# Mutations in a nanobody designed against a thioredoxin family protein

The target was a thioredoxin family protein from Bacillaceae, or possibly one domain of it. The site comprised a short helix, the loop following it and a nearby stretch of strands and loops, presenting both hydrophobic and charged side chains.

Target sequence: MEPLLVHSLDELETFLASHETKAIYISQENCSVCHALWPQVHPLFEQASIPLAKVDATQVKEIAGKFLVFTVPTIIVLKGDREEIRESRFIQVAKLAEDLRRLSK

Starting nanobody sequence: QVQLVETGGGLVQPGGSLKLSCAASGSGFSEYNMGWYRQAPGKQRELVATMYKNGESGSEDSVKGRFTISRDNAKNTVYLQMNSLKPEDTAVYYCNARRGVTPRSQYWGQGTQVTVSS

Backbone model:
């Protein structure tokens, strides 16, 4: 399952409405930490069968106000409308993997 | 359901300070991300600072170093300490509590006016 690359708020809202459990990975082009972390995070969501959208914060400027985001990278996992997981800056991949496993039950 | 009441706004001179309070009533305060937004006349409402339910916080660049957000769980209250105030900080400040992203999962206060003028 390839992640959706999101270029607008409308695309993001369509993605969120299409899935019960889903995730967004908030990044930006000039974020080397975001790019280095992506290949460690993407497989976790693929293994968990959780749809993932990658969002560029410089292209979707509304993201900060809509999701309370001040820093990248940020990962948010939603179940329905409810935020279940939020990780930013110091994302611990092993902890994230465990949290995703618990959420899938 | 959560109800939010902001207090602490007022008129202050440039360089002055104010401390805003957002008192929450209802259940589940610890399950919400708390945000401060502001809206100047004729402008869109913008996010200023957030106190996340996990204890982390953030703020926009224009207020970093001047505004500090804090939380008192015993009083179900979030505060915004605003120092070194500038005329461009003039706005109605709104408190927001959210568990998710749709209007149904969010609650807003009525707002408190902050005016920075000589």
């Amino acid at each position: 399952m390839e992640p959706l690359l999101v270029h607008s708020l409308d695309e993001l809202e369509t993605f969120l409405a299409s899935h019960e459990t889903k995730a967004i990975y908030i990044s930006q082009e000039n974020c080397s930490v975001c790019h280095a972390l992506w290949p460690q995070v993407h497989p976790l969501f693929e293994q968990a069968s959780i749809p993932l959208a990658k969002v560029d914060a410089t292209q979707v400027k509304e993201i900060a106000g809509k999701f309370l985001v001040f820093t990248v990278p940020t990962i948010i996992v939603l179940k329905g409308d409810r935020e279940e997981i939020r990780e930013s800056r110091f994302i611990q991949v092993a902890k994230l993997a465990e949290d995703l496993r618990r959420l899938s039950k | 359901q959560v109800q939010l009441v902001e207090t602490g706004g007022g008129l202050v001179q440039p360089g002055g300070s104010l401390k805003l309070s957002c008192a929450a009533s209802g259940s589940g305060f610890s399950e919400y991300n708390m945000g401060w937004y502001r809206q100047a006349p004729g402008k869109q409402r913008e996010l200023v600072a957030t106190m996340y339910k996990n204890g982390e916080s953030g703020s926009e660049d224009s207020v970093k170093g001047r505004f500090t957000i804090s939380r008192d769980n015993a009083k179900n209250t979030v505060y915004l300490q605003m120092n070194s105030l500038k005329p461009e900080d003039t706005a109605v400040y709104y408190c927001n509590a959210r568990r998710g992203v749709t209007p149904r999962s969010q609650y807003w206060g009525q707002g408190t006016q902050v005016t920075v003028s000589s």

All structures and binding outcomes described here were computed, not measured. Each variant was made from the incumbent, the best design at that point, and compared with it. Mutations were always in the nanobody, whose residues are numbered sequentially rather than by an antibody scheme.

## 1. Position 101

The first variant had leucine in place of Val101, a CDR3 residue that rested against target Phe67. This binder was predicted to bind about as avidly as the starting design, which remained the incumbent. Leucine met the same phenylalanine, and its extra carbon apparently added little.

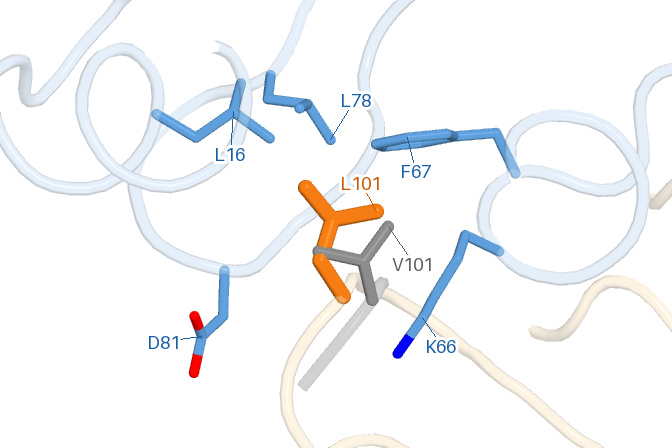
Leucine in place of Val101 near target Phe67, with the old side chain in gray, the new one in orange and target residues in blue. Throughout, dashed lines are the polar contacts of just the one model drawn; the text follows the consensus of the predictions, so the two can differ.

## 2. Position 33

Arginine was introduced in place of Asn33 in CDR1, which lay against target Leu68 and hydrogen-bonded to Glu83. Under this mutation, predicted affinity went down sharply, and the incumbent was kept. The complex could not be modelled reliably, so the new contacts were unknown. A long cation may have fitted poorly between target Leu68 and the positively charged Arg86.

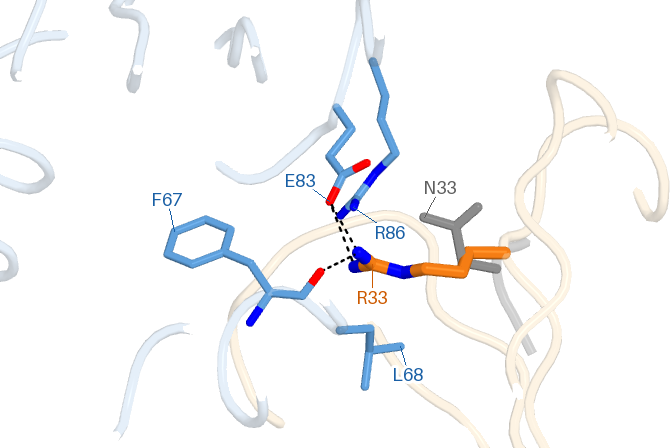
Arginine in place of Asn33, with target Phe67, Leu68, Glu83 and Arg86.

## 3. Position 52

This variant carried aspartate in place of Tyr52 in CDR2. The tyrosine had contacted target Leu68 and Arg86 and hydrogen-bonded to the Leu68 backbone. Predicted recognition of the target was greatly improved, and the variant became the incumbent.

Asp52 retained only the Arg86 contact, while its neighbors rearranged. Nanobody Asn33 shifted from target Leu68 to Arg86, and Leu47 from target Gly65 to Ala64. Nanobody Lys53 traded its hydrogen bond to the target Glu83 backbone for a salt bridge with that residue. A small acid probably suited the positive charge of Arg86, although no salt bridge between them was modelled, and removing the ring may have let the surfaces settle together.

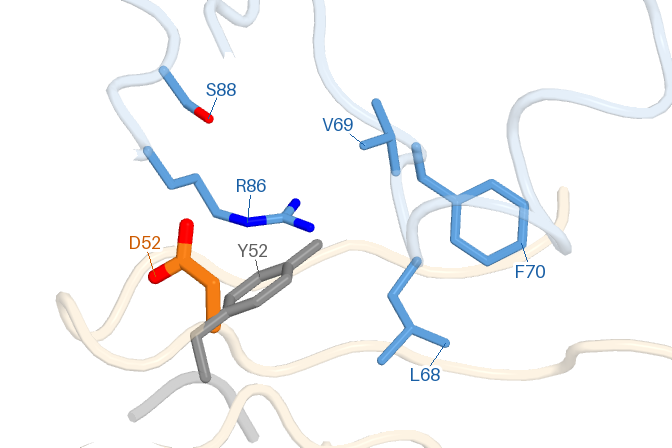
Aspartate in place of Tyr52, with target Leu68, Phe70 and Arg86.

## 4. Positions 50 and 100

Arginine in place of Thr50 was combined with phenylalanine in place of Gly100. Thr50, in CDR2, had sat against target Leu68 and Phe70, while Gly100, in CDR3, only grazed Asp81 and Glu83. The variant's predicted affinity decreased greatly, and neither mutation was retained. No dependable binding arrangement emerged. Arginine may have crowded a hydrophobic patch, or phenylalanine may have restricted the loop, but their effects could not be separated.

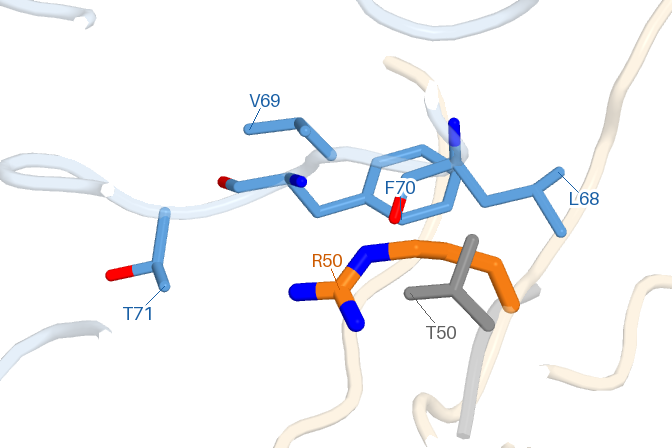
Arginine in place of Thr50, with target Leu68, Val69, Phe70 and Thr71.

## 5. Positions 101 and 105

Two CDR3 mutations were paired: threonine in place of Val101 and tyrosine in place of Ser105. Val101 had touched target Phe67 and made a backbone hydrogen bond to Asp81, to which Ser105 was also hydrogen-bonded. This binder was expected to bind more avidly than the incumbent, and both mutations were carried forward.

Thr101 contacted target Phe67 and Leu78 and bonded to Asp81 backbone to backbone, while Tyr105 lay against Asp81 and Arg82. Nanobody Arg104 gained a salt bridge with target Asp81, although the Lys53 salt bridge and a backbone hydrogen bond from nanobody Thr102 were lost. Fuller coverage around Asp81 may explain the gain, which could not be assigned to either mutation alone.

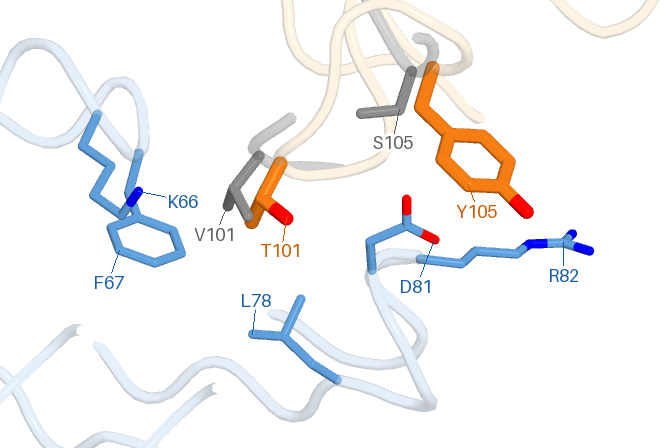
Threonine in place of Val101 and tyrosine in place of Ser105, with target Phe67, Leu78, Asp81 and Arg82.

## 6. Position 53

Arginine was tried in place of Lys53, a CDR2 residue now in only marginal contact with target Glu83, Glu84 and Arg86. Under this mutation, computed affinity held roughly steady, and lysine was kept. Arginine reached the target Glu84 backbone with a hydrogen bond, which may have been worth little at the edge of the interface, where water competes.

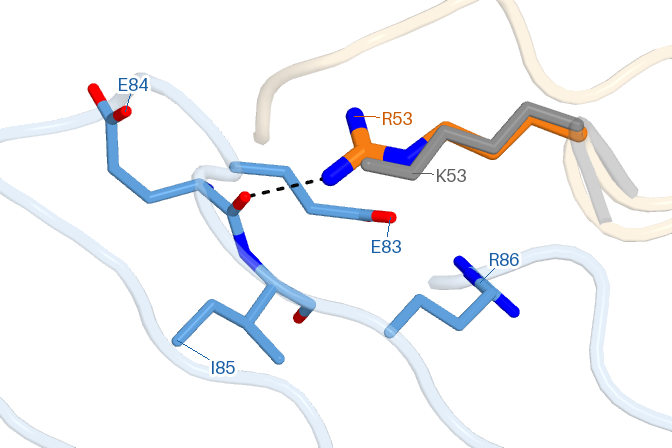
Arginine in place of Lys53, with target Glu83, Glu84 and Arg86.

## 7. Position 33

This variant had leucine in place of Asn33, which hydrogen-bonded to target Glu83 and lay against Arg86. Predicted recognition was far poorer than in the incumbent, and the mutation was discarded.

Leucine contacted target Leu68 instead. Nanobody Tyr37 lost its contacts with target Gly65 and Leu68, and Leu47 lost target Ala64, although nanobody Asn54 gained a hydrogen bond to target Glu87. Together with the arginine result, this suggested that the position needed a compact polar group able to bond with Glu83.

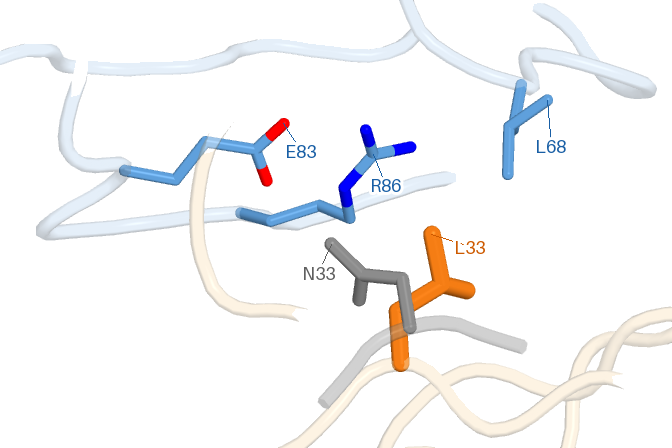
Leucine in place of Asn33, with target Leu68, Glu83 and Arg86.

## 8. Position 102

Lysine was placed in CDR3 in place of Thr102, which both touched and hydrogen-bonded to target Asp81. The variant's predicted affinity was essentially maintained, and the incumbent stood. Lysine stayed against Asp81 but formed neither a hydrogen bond nor a salt bridge. General charge attraction may have offset the lost bond.

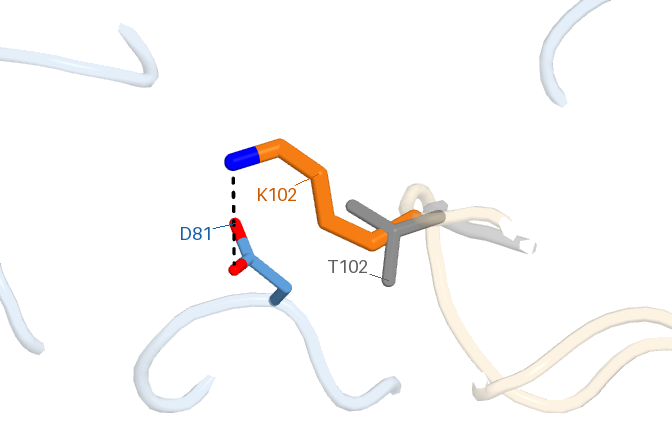
Lysine in place of Thr102, with target Asp81.

## 9. Position 35

The next mutation was alanine in place of Gly35, a CDR1 residue that scarcely reached target Leu68. This binder was predicted to bind about as avidly as the incumbent and was not adopted. The added methyl group met Leu68, but nanobody Tyr37 lost its hydrogen bond to the target Gly65 backbone, so the two effects may have cancelled.

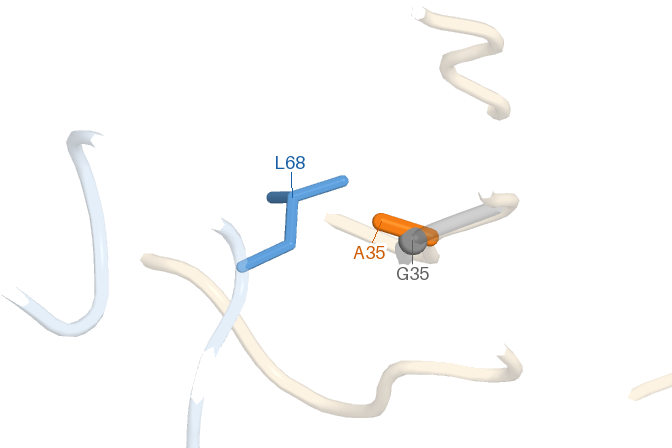
Alanine in place of Gly35, with target Leu68.

## 10. Position 101

Leucine was introduced in place of Thr101, which contacted target Phe67 and Leu78 and shared a backbone hydrogen bond with Asp81. Under this mutation, modelled affinity held about steady, and threonine stayed. Leucine preserved all three interactions, suggesting that the hydroxyl was dispensable. Elsewhere, the backbone of nanobody Ser57 gained a hydrogen bond to target Thr71, and nanobody Arg104 lost its salt bridge.

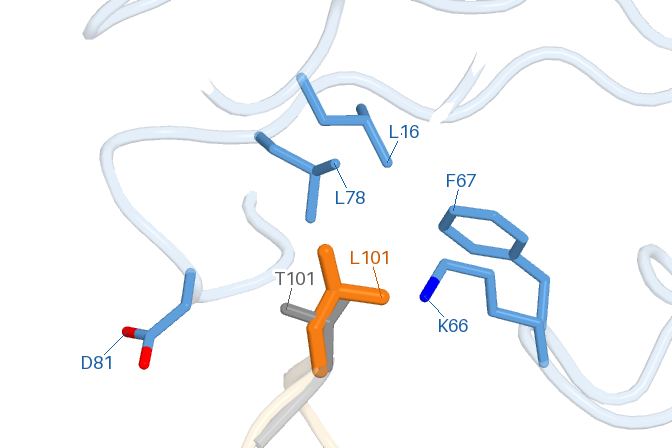
Leucine in place of Thr101, with target Phe67, Leu78 and Asp81.

## 11. Positions 53 and 101

This variant combined arginine in place of Lys53, which skirted target Glu83, Glu84 and Arg86, with leucine in place of Thr101, which met Phe67, Leu78 and Asp81. Predicted recognition was about equal to that of the incumbent, which was retained. Arginine again bonded to the target Glu84 backbone, and leucine kept the threonine's contacts. Two individually neutral mutations thus showed no apparent cooperation.

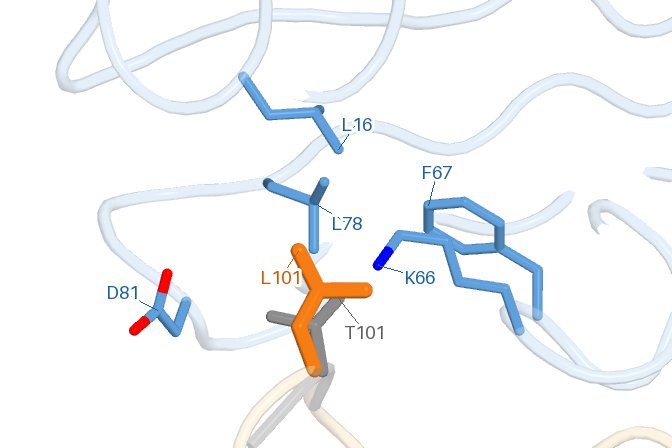
Leucine in place of Thr101 in the double mutant, with target Phe67, Leu78 and Asp81.

## 12. Position 98

Lysine was tried in place of Arg98, a CDR3 residue that lay against target Leu68 and hydrogen-bonded to the backbone of Gly65 and Lys66. The variant's predicted affinity increased, and it became the incumbent.

Lysine kept the Gly65 bond and the Leu68 contact but gave up the bond to Lys66, while nanobody Asn33 regained contact with target Leu68. The slimmer side chain may have allowed a closer fit around that leucine while still placing a positive charge by the backbone carbonyls at the helix end.

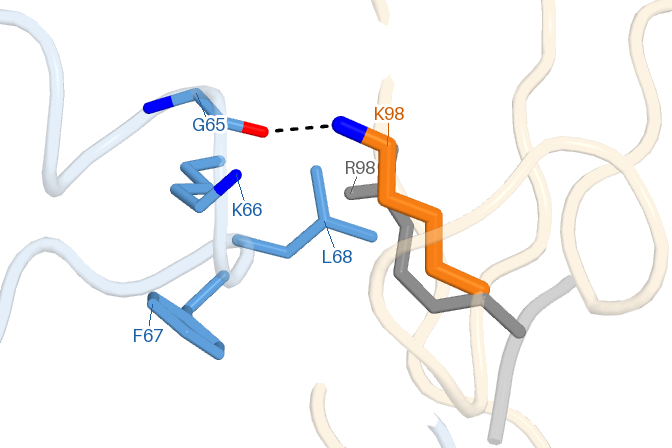
Lysine in place of Arg98, with target Gly65, Lys66, Phe67 and Leu68.

## 13. Position 105

This variant carried histidine in place of Tyr105, whose ring rested on target Asp81 and Arg82. It was expected to bind about as avidly as the incumbent, so tyrosine remained. Histidine covered both residues and added a hydrogen bond to Asp81. The shared coverage perhaps mattered more than the extra bond.

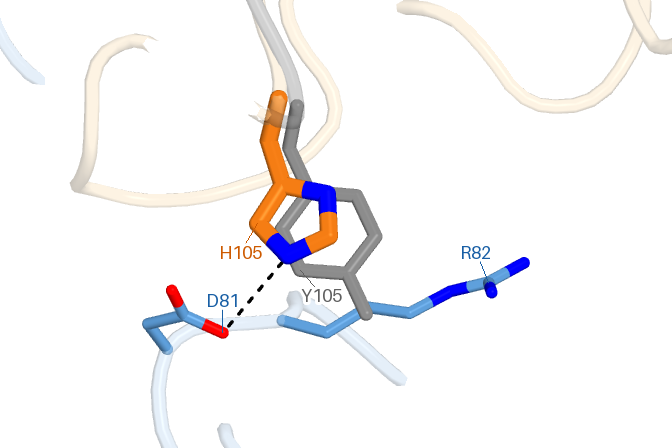
Histidine in place of Tyr105, with target Asp81 and Arg82.

## 14. Position 105

Arginine was then introduced in place of Tyr105, the residue lying over target Asp81 and Arg82. Under this mutation, predicted affinity held roughly steady, leaving the incumbent unchanged.

Arginine covered the same pair and formed a salt bridge with Asp81, but brought its charge close to that of Arg82. Nanobody Lys53 also regained its salt bridge with target Glu83, and Thr101 reached target Lys66. Repulsion from Arg82 may have offset these additions.

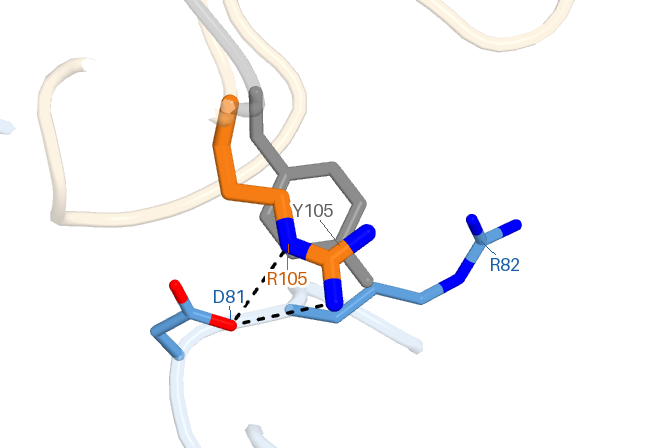
Arginine in place of Tyr105, with target Asp81 and Arg82.

## 15. Position 101

Leucine in place of Thr101 was revisited in the Lys98 background, where threonine touched target Phe67 and bonded to the Asp81 backbone. Computed recognition was about equal to that of the incumbent, and the mutation was not kept. Leucine preserved the bond and spread across target Leu16, Phe67, Leu78 and Asp81, but nanobody Arg104 lost its salt bridge, possibly cancelling the benefit of broader packing.

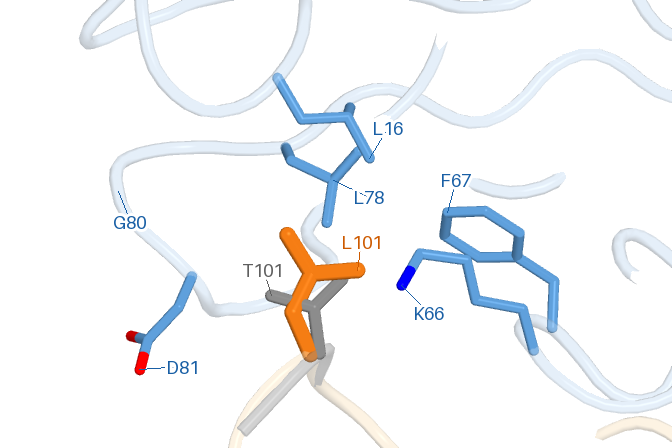
Leucine in place of Thr101, with target Leu16, Phe67, Leu78 and Asp81.

## 16. Positions 53 and 99

Asparagine in place of Lys53 was paired with tyrosine in place of Arg99. Lys53 had lightly touched target Glu83, Glu84 and Arg86. Arg99, in CDR3, had shared a backbone hydrogen bond with target Glu83 and sat near the like-charged Arg82. The variant's predicted affinity decreased, and the incumbent was retained.

Asn53 only brushed target Arg86, while Tyr99 lay against Arg82 and kept the backbone bond. Although the like-charge pairing was gone, nanobody Thr102 lost its hydrogen bond to target Asp81 and Arg104 lost its salt bridge. Those losses, or the removal of two cations near an acidic stretch, may have been responsible, but neither mutation was tested alone.

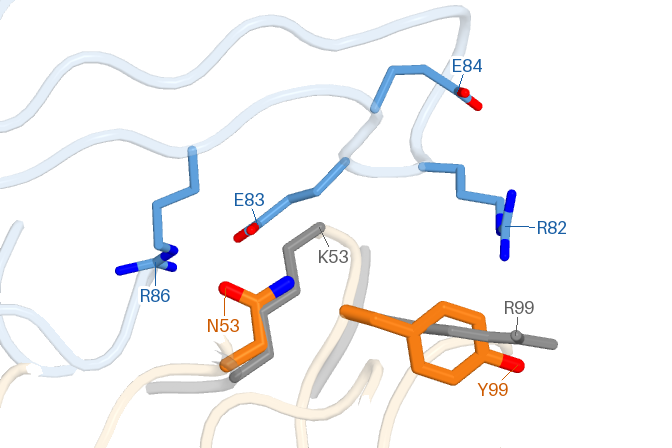
Tyrosine in place of Arg99 and asparagine in place of Lys53, with target Arg82, Glu83, Glu84 and Arg86.

## The final design

The best design was variant 12, which carried Asp52, Lys98, Thr101 and Tyr105. It was predicted to bind far more strongly than the starting nanobody, and its interface was modelled with confidence.

Final nanobody sequence: QVQLVETGGGLVQPGGSLKLSCAASGSGFSEYNMGWYRQAPGKQRELVATMDKNGESGSEDSVKGRFTISRDNAKNTVYLQMNSLKPEDTAVYYCNAKRGTTPRYQYWGQGTQVTVSS

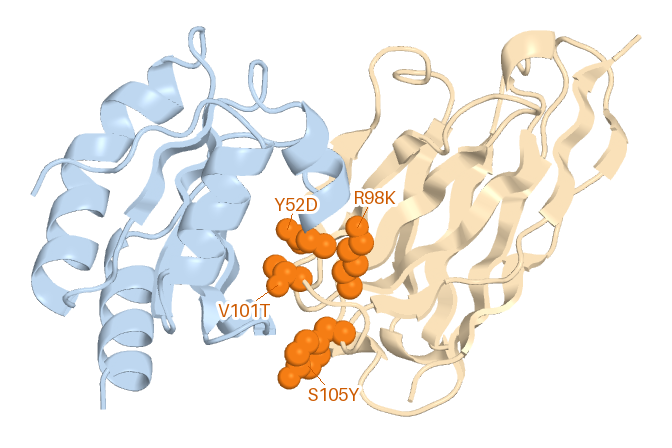
The final complex, with the target in pale blue, the nanobody in pale orange and side chains differing from the start as orange spheres.

## What the predictions favored at this site

Target Leu68 and Phe70 formed a hydrophobic center, covered by nanobody Tyr37, Leu47, Thr50 and Lys98. Tyr37 and Lys98 also bonded to the target Gly65 backbone, and lysine was preferred to arginine at position 98. Beside target Glu83 and Arg86, the predictions favored compact polar side chains: asparagine at nanobody position 33 and aspartate at 52, the latter giving the largest single improvement. Nanobody Glu56 paired with target Arg89 but was never varied.

CDR3 engaged target Asp81 and Glu83 through backbone hydrogen bonds and surrounded Asp81 with Thr102, Arg104 and Tyr105. Position 101, against target Phe67, accepted valine, threonine or leucine. Position 105 accepted tyrosine, histidine or arginine, each large and polar enough to cover target Asp81 and Arg82.

The predictions argued against arginine or leucine at position 33 and against a return to tyrosine at 52. They also disfavored Arg50 with Phe100 and Asn53 with Tyr99, though only as pairs. Simply adding a hydrogen bond, salt bridge or hydrophobic contact at the periphery generally left predicted affinity unchanged.